Mutations in a minibinder against a Chitinophagaceae Hpt domain

The target is an Hpt domain-containing protein from Chitinophagaceae.

Target sequence: MKNLNTHTPPFIVAPARELYDLSMLEEMDDAEYLHEMLAILLREAPKDLKEMKEALLVGNIDLVCQKAHKLKSSAGIIQAEKLVTIVDDIEVMGKNGATFNQLLCFIDNAALEYSCIEKALKIHLPELK

Starting binder sequence: MSSRVTEEDIEFLKDIVEKEGDPKKAMIFLAFLSDDIKEELKEMFKDNETFKKVMKLFDEMFN

Computed backbone of the complex, before any changes:
């Protein structure tokens, strides 16, 4: 009699939601702005990761921390909780005198996590290139 | 290339702050800028009420 539809669709996109959440950008209700911010992320995050690793290799720990801090902010925009945690750990460890191997391990883990995020974003939003 | 894009990004932020007055869009954009550029923007907009809100939001979210 009543047309109340309460069914829940099957589990379909959980992996993408576990990697990031675009709700902050979607709240702006501006698709052009959302795509521009994601395009900047896809351009800048790989550069930040590369520069972070290069800084570590030459012993510039302050620059490692600066790049980790920047990436933490940009990863936070897409609520990429795991990436945020990894780069926050890099920043804290660098400030507390972590070893080269400790920092390298975490930087490599950040790069792997980002690569998963990038792949998922390009699948979900194929106009991002 | 990247330095030119950075300067264009500063002008994009100026348009958001001065024309639209949208602190959330400006805060989100700041997350992609280096600390050196953010310090320059703090001085440039030190008397702008919208930008003061933007920096409060940014500090609360990311610092």
């Amino acid at each position: 009699m009543k047309n109340l539809n309460t069914h829940t669709p099957p589990f379909i996109v959980a992996p993408a939601r576990e990697l990031y959440d675009l709700s902050m950008l979607e709240e702006m209700d501006d698709a052009e702005y959302l795509h521009e911010m994601l395009a900047i992320l896809l351009r800048e995050a790989p550069k930040d990761l590369k520069e972070m690793k290069e800084a570590l290799l030459v012993g510039n720990i302050d620059l490692v921390c600066q790049k980790a801090h920047k990436l933490k902010s940009s990863a936070g925009i897409i609520q990429a909780e795991k990436l945020v945690t990894i780069v926050d750990d890099i920043e804290v460890m660098g400030k507390n005198g972590a070893t080269f191997n400790q920092l390298l391990c975490f930087i490599d883990n950040a790069a792997l996590e980002y690569s998963c995020i990038e792949k998922a974003l390009k699948i979900h939003l194929p106009e991002l290139k | 290339m990247s330095s030119r894009v950075t300067e264009e990004d500063i002008e994009f932020l100026k348009d958001i702050v001065e024309k639209e007055g949208d602190p959330k869009k400006a805060m989100i954009f700041l997350a992609f800028l280096s600390d050196d550029i953010k310090e320059e923007l703090k001085e440039m907009f030190k008397d702008n009420e919208t930008f003061k809100k933007v920096m409060k939001l940014f500090d609360e979210m990311f610092n």

All structures and binding outcomes here were computed, and none was measured.

The first variant was K25L. In the starting design, the initial reference, binder Lys25 on helix 2 lay against target Met28, Asp30 and Tyr33, forming a salt bridge with Asp30 and a backbone hydrogen bond with Tyr33. Under K25L, the predicted interface became much weaker. The binder could no longer be placed reliably, probably because leucine cannot pair with the acidic Asp30.

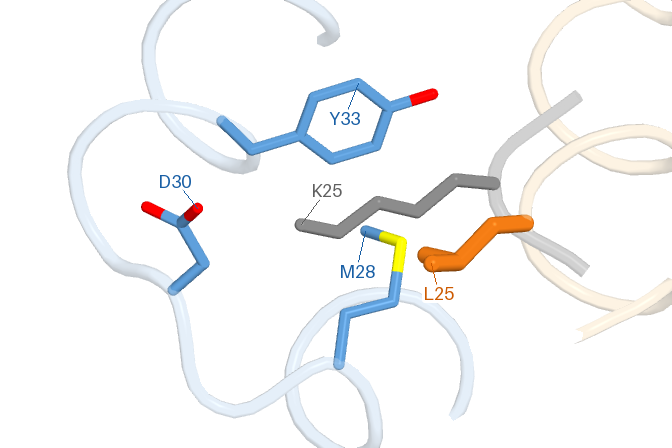
K25L is shown with target Met28, Asp30 and Tyr33, with the old side chain gray, the new one orange and target residues blue. In every panel, a dashed line is a polar contact in that particular model; some don't hold up in repeat predictions, and the text doesn't count them.

Next came F32S+F58L. Binder Phe32, on helix 2, sat among target Met37, Ile40, Leu41, Ser74 and Ile77, while Phe58 on helix 4 only grazed target Ser73. Swapping in this pair gave a far weaker predicted binder, with no dependable binding arrangement. Serine would leave the mostly hydrophobic pocket unfilled, although F58L may have contributed too.

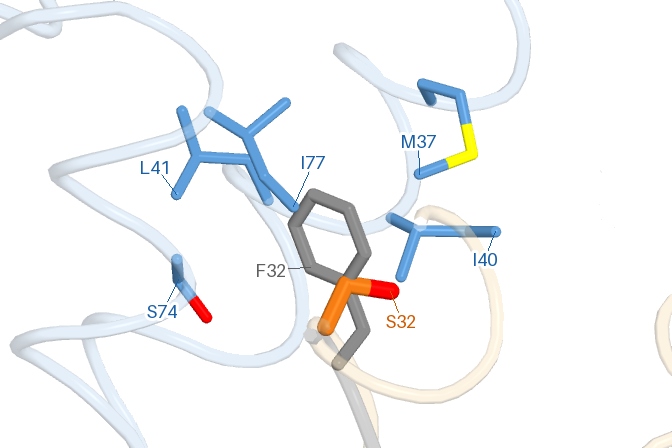
F32S is shown with target Met37, Ile40, Leu41, Ser74 and Ile77.

A31S+N63Y changed binder Ala31, which rested on target Ser73 and Ile77, and the C-terminal Asn63, which hydrogen-bonded to target His69. With these mutations, the binder was expected to bind less avidly. Ser31 kept only Ile77, Tyr63 found no lasting partner, and binder Phe62 left Ser73. Either mutation could have loosened this edge of the interface.

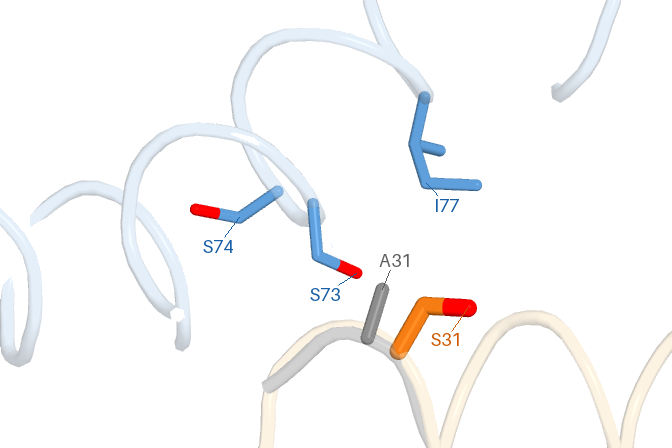
A31S is shown with target Ser73, Ser74 and Ile77.

In I16V+M61L, the old binder residues were Ile16 on helix 1, which brushed target Tyr33, and Met61 on helix 4, which lay against target Met24. The computed consequence for complex formation was a loss. Val16 fell short of the target, Leu61 still reached Met24, and binder Asn63 lost its hydrogen bond to His69. These modest changes did not single out a cause.

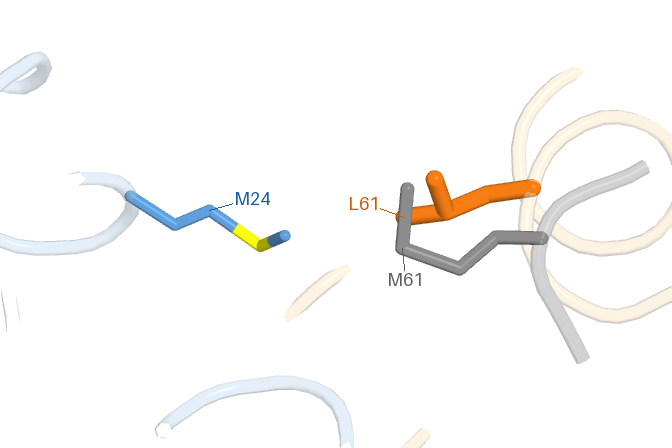
M61L is shown with target Met24.

F12V+M61L combined the same replacement of Met61 with a mutation at binder Phe12, on helix 1, whose ring lay on target Tyr33 and Met37. Under this pair, the modelled interface weakened. Val12 made no consistent contact, Leu61 only skimmed Met24, and the Asn63 hydrogen bond disappeared again. Valine was probably too short to replace the ring, but M61L was never tested alone and could explain part of both losses.

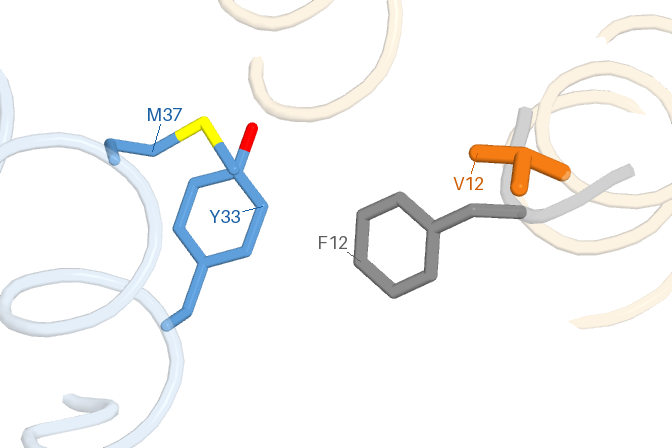
F12V is shown with target Tyr33 and Met37.

A31P+F32D replaced adjacent binder residues, the alanine on target Ser73 and Ile77 and the phenylalanine in the hydrophobic pocket. Swapping them in left a much weaker predicted binder, whose position on the target was uncertain. Both were plausible causes, since proline disrupts a helix's backbone hydrogen bonds and burying aspartate among nonpolar side chains is costly.

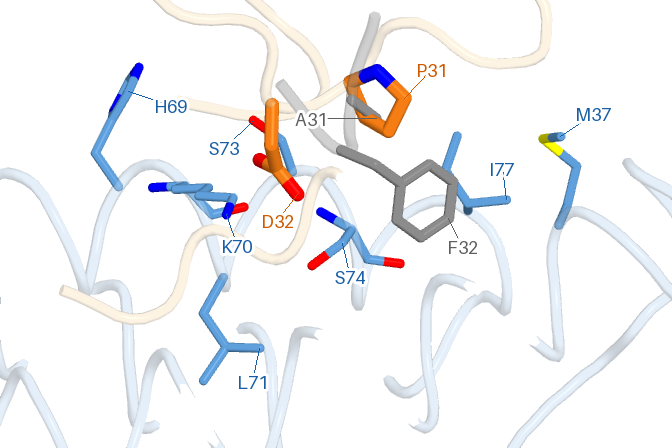
A31P+F32D is laid onto the earlier design's pose, with target Met37, His69, Lys70, Leu71, Ser73, Ser74 and Ile77.

I28L altered binder Ile28, on helix 2, which touched target Met24, Leu25, Met28, Tyr33, Met37 and Ile77. With I28L, the binder was predicted to bind about as before, and the reference stayed. Leu28 kept Met24, Met28 and Ile77. Elsewhere, binder Ile16 settled against Tyr33, Phe32 gained a backbone hydrogen bond to target Lys70, and binder Glu20 approached the like-charged Asp30. The site apparently accepted either hydrophobic shape.

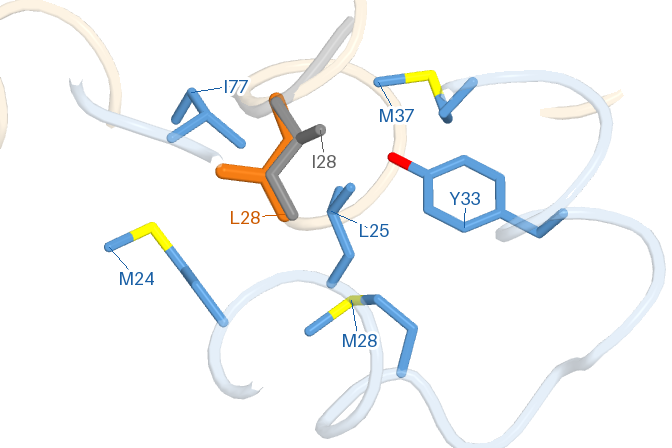
I28L is shown with target Met24, Leu25, Met28, Tyr33, Met37 and Ile77.

K25M+M61E replaced the binder lysine paired with target Asp30 and the methionine beside target Met24. The predicted result was a loss of binding. Met25 still touched Met28 and Tyr33 but lacked the salt bridge and backbone hydrogen bond, Glu61 stayed off the target, and binder Ile28 lost much of its packing. New hydrogen bonds from binder Ser34 to target Glu44 and Asp48 did not compensate. As with K25L, the missing charge may have mattered, though M61E confounded the comparison.

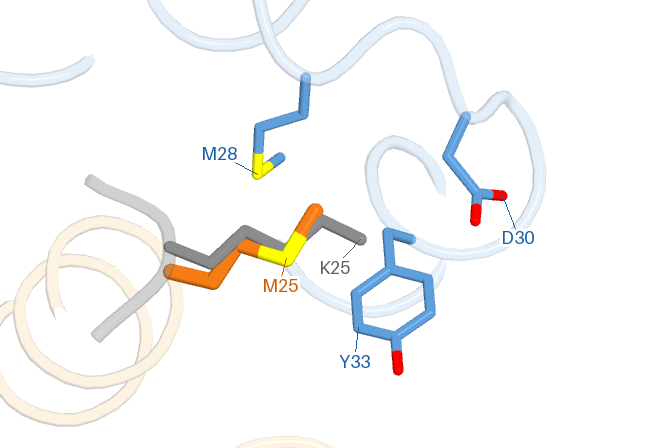
K25M is shown with target Met28, Asp30 and Tyr33.

F32H changed only the binder phenylalanine held among target Met37, Ile40, Leu41, Ser74 and Ile77. Under F32H, the computed interface became weaker, and no trustworthy placement emerged. Histidine is aromatic but smaller and more polar, which suggested that the pocket needed hydrophobic bulk as well as a flat ring.

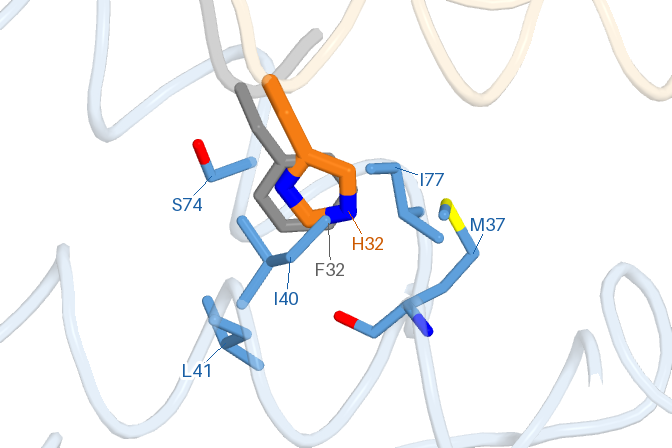
F32H is shown with target Met37, Ile40, Leu41, Ser74 and Ile77.

E8H+D15R replaced two acidic residues on binder helix 1, neither in regular contact with the target. Swapping them in produced a far stronger predicted binder, which became the reference. His8 lay against target Glu36 and hydrogen-bonded to it, and Arg15 formed a salt bridge with target Glu32. Binder Arg4 also paired with target Glu44 and Glu51, while Lys24 lost its bridge to target Glu27 and Ile28 lost some packing. Helix 1 probably now complemented an acidic surface it had previously repelled, though the credit could not be divided between the mutations.

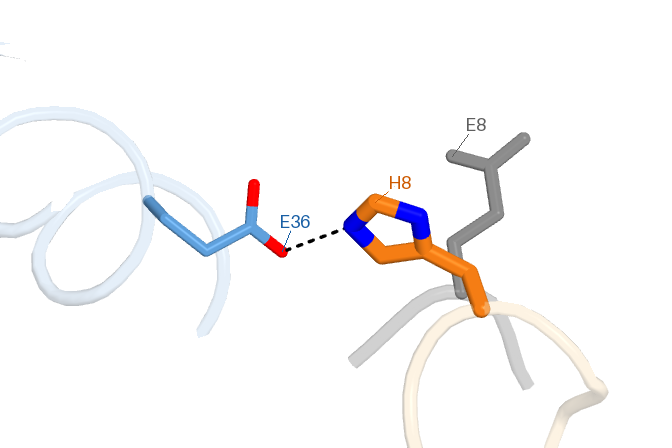
E8H is shown with target Glu36, with the old binder laid onto the new pose.

V5D was made on this reference, where binder Val5, early in helix 1, had no persistent target partner. With V5D, the binder was expected to bind more avidly, and the mutation was carried forward. Asp5 rested against target Arg43 in a salt bridge. Binder Asp35 gained a hydrogen bond to target Gln66, although Arg4 lost its salt bridges. An acid likely suited this spot because the target offered a positive charge beside its glutamates.

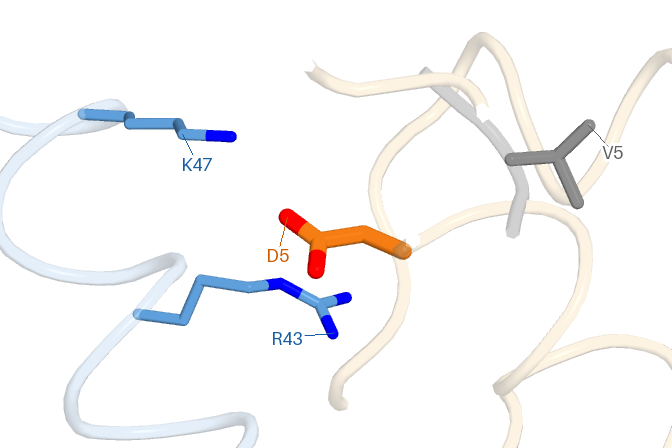
V5D is shown with target Arg43 and Lys47, with the old binder laid onto the new pose.

F12Y+F62V changed two binder rings. Phe12 now lay on target Glu32, Tyr33 and Glu36, while Phe62, on helix 4, covered target Ser73 and Ile77 and made a backbone hydrogen bond to His69. The consequence was a large loss in predicted binding. Tyr12 still touched Tyr33 and Glu36 and reached Met37, but Val62 merely grazed Ser73, and binder Phe32 lost Ile40. Shrinking residue 62 seemed the likelier cause, though neither mutation was isolated.

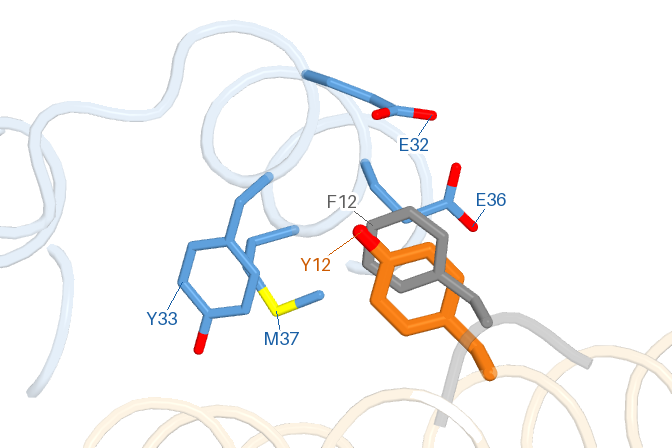
F12Y is shown with target Glu32, Tyr33, Glu36 and Met37.

K25D+A31S reversed the charge of the binder lysine bridging to target Asp30 and added a hydroxyl to the alanine on target Ser73. Under these mutations, the modelled interface became far weaker. Asp25 retained only Met28, while Ser31 kept Ser73 and added a backbone hydrogen bond to Ser74. Repulsion from Asp30 was plausible, and the result fitted the earlier losses whenever position 25 gave up its positive charge.

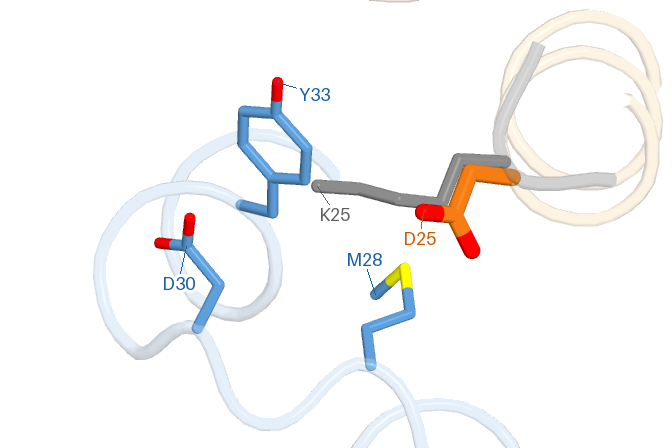
K25D is shown with target Met28, Asp30 and Tyr33.

F12D+I16Y replaced binder Phe12, on target Glu32, Tyr33 and Glu36, and binder Ile16, also on Tyr33. Swapping in the pair gave a weaker predicted binder. Tyr16 kept Tyr33 and hydrogen-bonded to Glu36, but Asp12 put a negative charge near that glutamate, and binder His8 lost its hold there. Removing the ring and returning an acid to this face probably outweighed the new bond.

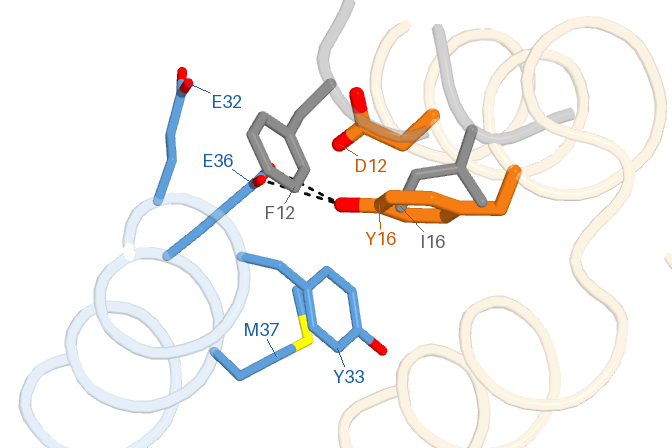
F12D+I16Y is shown with target Glu32, Tyr33, Glu36 and Met37.

E20Q+F32Y neutralized binder Glu20, near the like-charged target Asp30, and added a hydroxyl to binder Phe32, whose pocket now included target Ile78. With both mutations, the binder was predicted to bind less avidly. Gln20 only brushed Asp30. Tyr32 stayed in the pocket and hydrogen-bonded to the backbone of Ser74 but lost Ile78, while binder Leu33 left Ile40. The hydroxyl may have fitted poorly, in line with the other polar replacements at 32, though E20Q could have played a part.

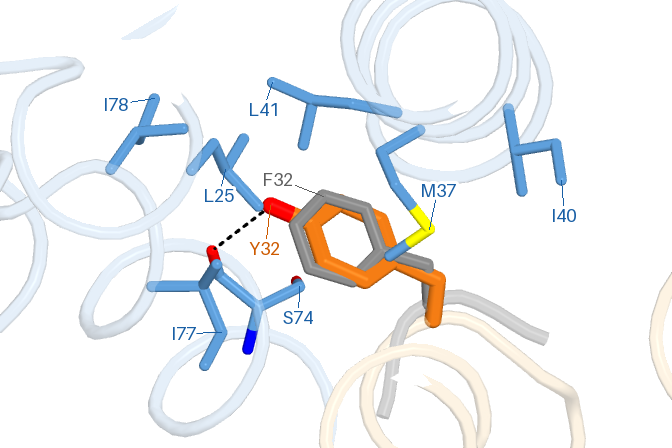
F32Y is shown with target Leu25, Met37, Ile40, Leu41, Ser74, Ile77 and Ile78.

I28L+F29M altered neighbors on binder helix 2. Ile28 by now touched only target Ile77, and Phe29 lay on target Tyr33, Met37 and Ile40. The computed effect on complex formation was a gain, and this variant became the reference. Leu28 reached Met24 as well as Ile77, and Met29 kept Met37 and Ile40. Binder Phe12 regained Met37, Phe32 reached target Leu25, and Met61 touched Met24. Flexible methionine may have let the hydrophobic surfaces settle together. I28L alone had been neutral, but in an earlier design, so F29M could not take sole credit.

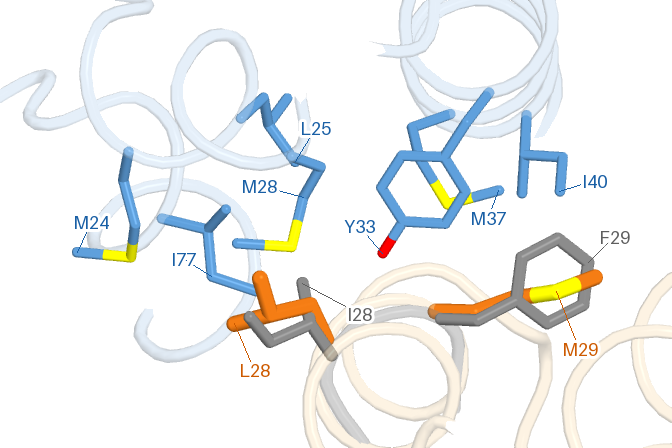
I28L+F29M is shown with target Met24, Leu25, Met28, Tyr33, Met37, Ile40 and Ile77.

L33K changed binder Leu33, in the loop after helix 2, which rested on target Ile40. Under L33K, the predicted interface weakened. Lys33 formed a salt bridge with target Glu44 but left Ile40 and came close to the positive Arg43, and binder Phe12, Ala31 and Phe32 each lost some packing. The salt bridge apparently did not repay the repulsion and lost hydrophobic contact.

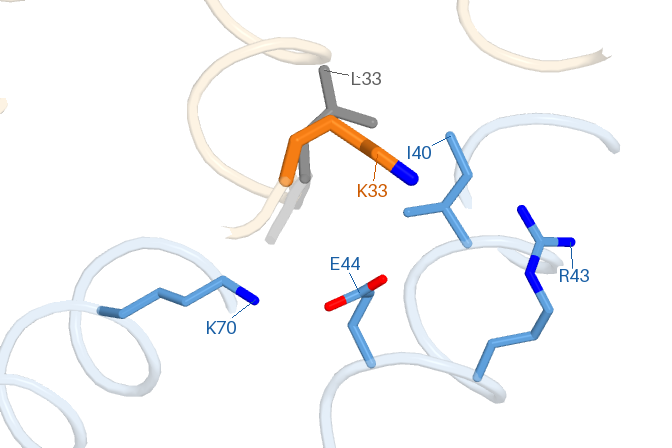
L33K is shown with target Ile40, Arg43, Glu44 and Lys70.

The best design overall carried V5D+E8H+D15R+I28L+F29M. Its interface was modelled with confidence, and it was predicted to bind far better than the starting design.

Final binder sequence: MSSRDTEHDIEFLKRIVEKEGDPKKAMLMLAFLSDDIKEELKEMFKDNETFKKVMKLFDEMFN

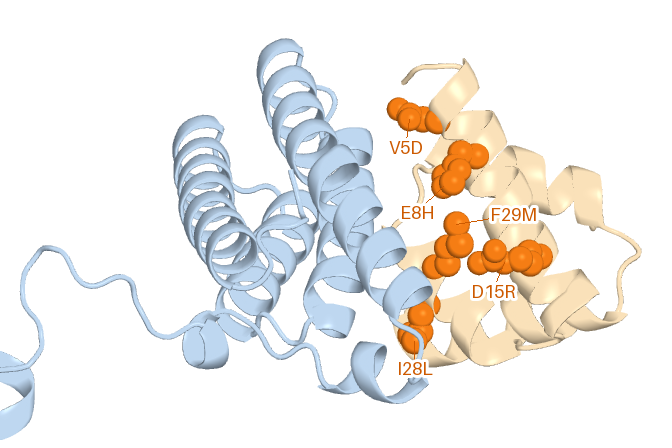
The whole final complex is shown with the target pale blue, the binder pale orange and the side chains that differ from the start as orange spheres.

Against this target, the predictions favored a hydrophobic center flanked by matched charges. Binder position 32 did best as phenylalanine, among target Leu25, Met37, Ile40, Leu41, Ile77 and Ile78, supported by Leu28, Met29 and Leu33. Binder Lys25 supplied the positive partner for target Asp30. On helix 1, the favored pattern was His8 and Arg15 facing target Glu36 and Glu32, with an acid at position 5 near target Arg43, although binder Asp9 held that salt bridge in the final model. Keeping Phe12 on target Tyr33, Ala31 and Phe62 on target Ser73 and Ile77, and Met61 on target Met24 was also favored, on evidence from paired mutations only.

The predictions disfavored small or polar residues at 32, loss of the positive charge at 25, acids facing target Glu32 and Glu36, and giving up hydrophobic packing to gain a salt bridge.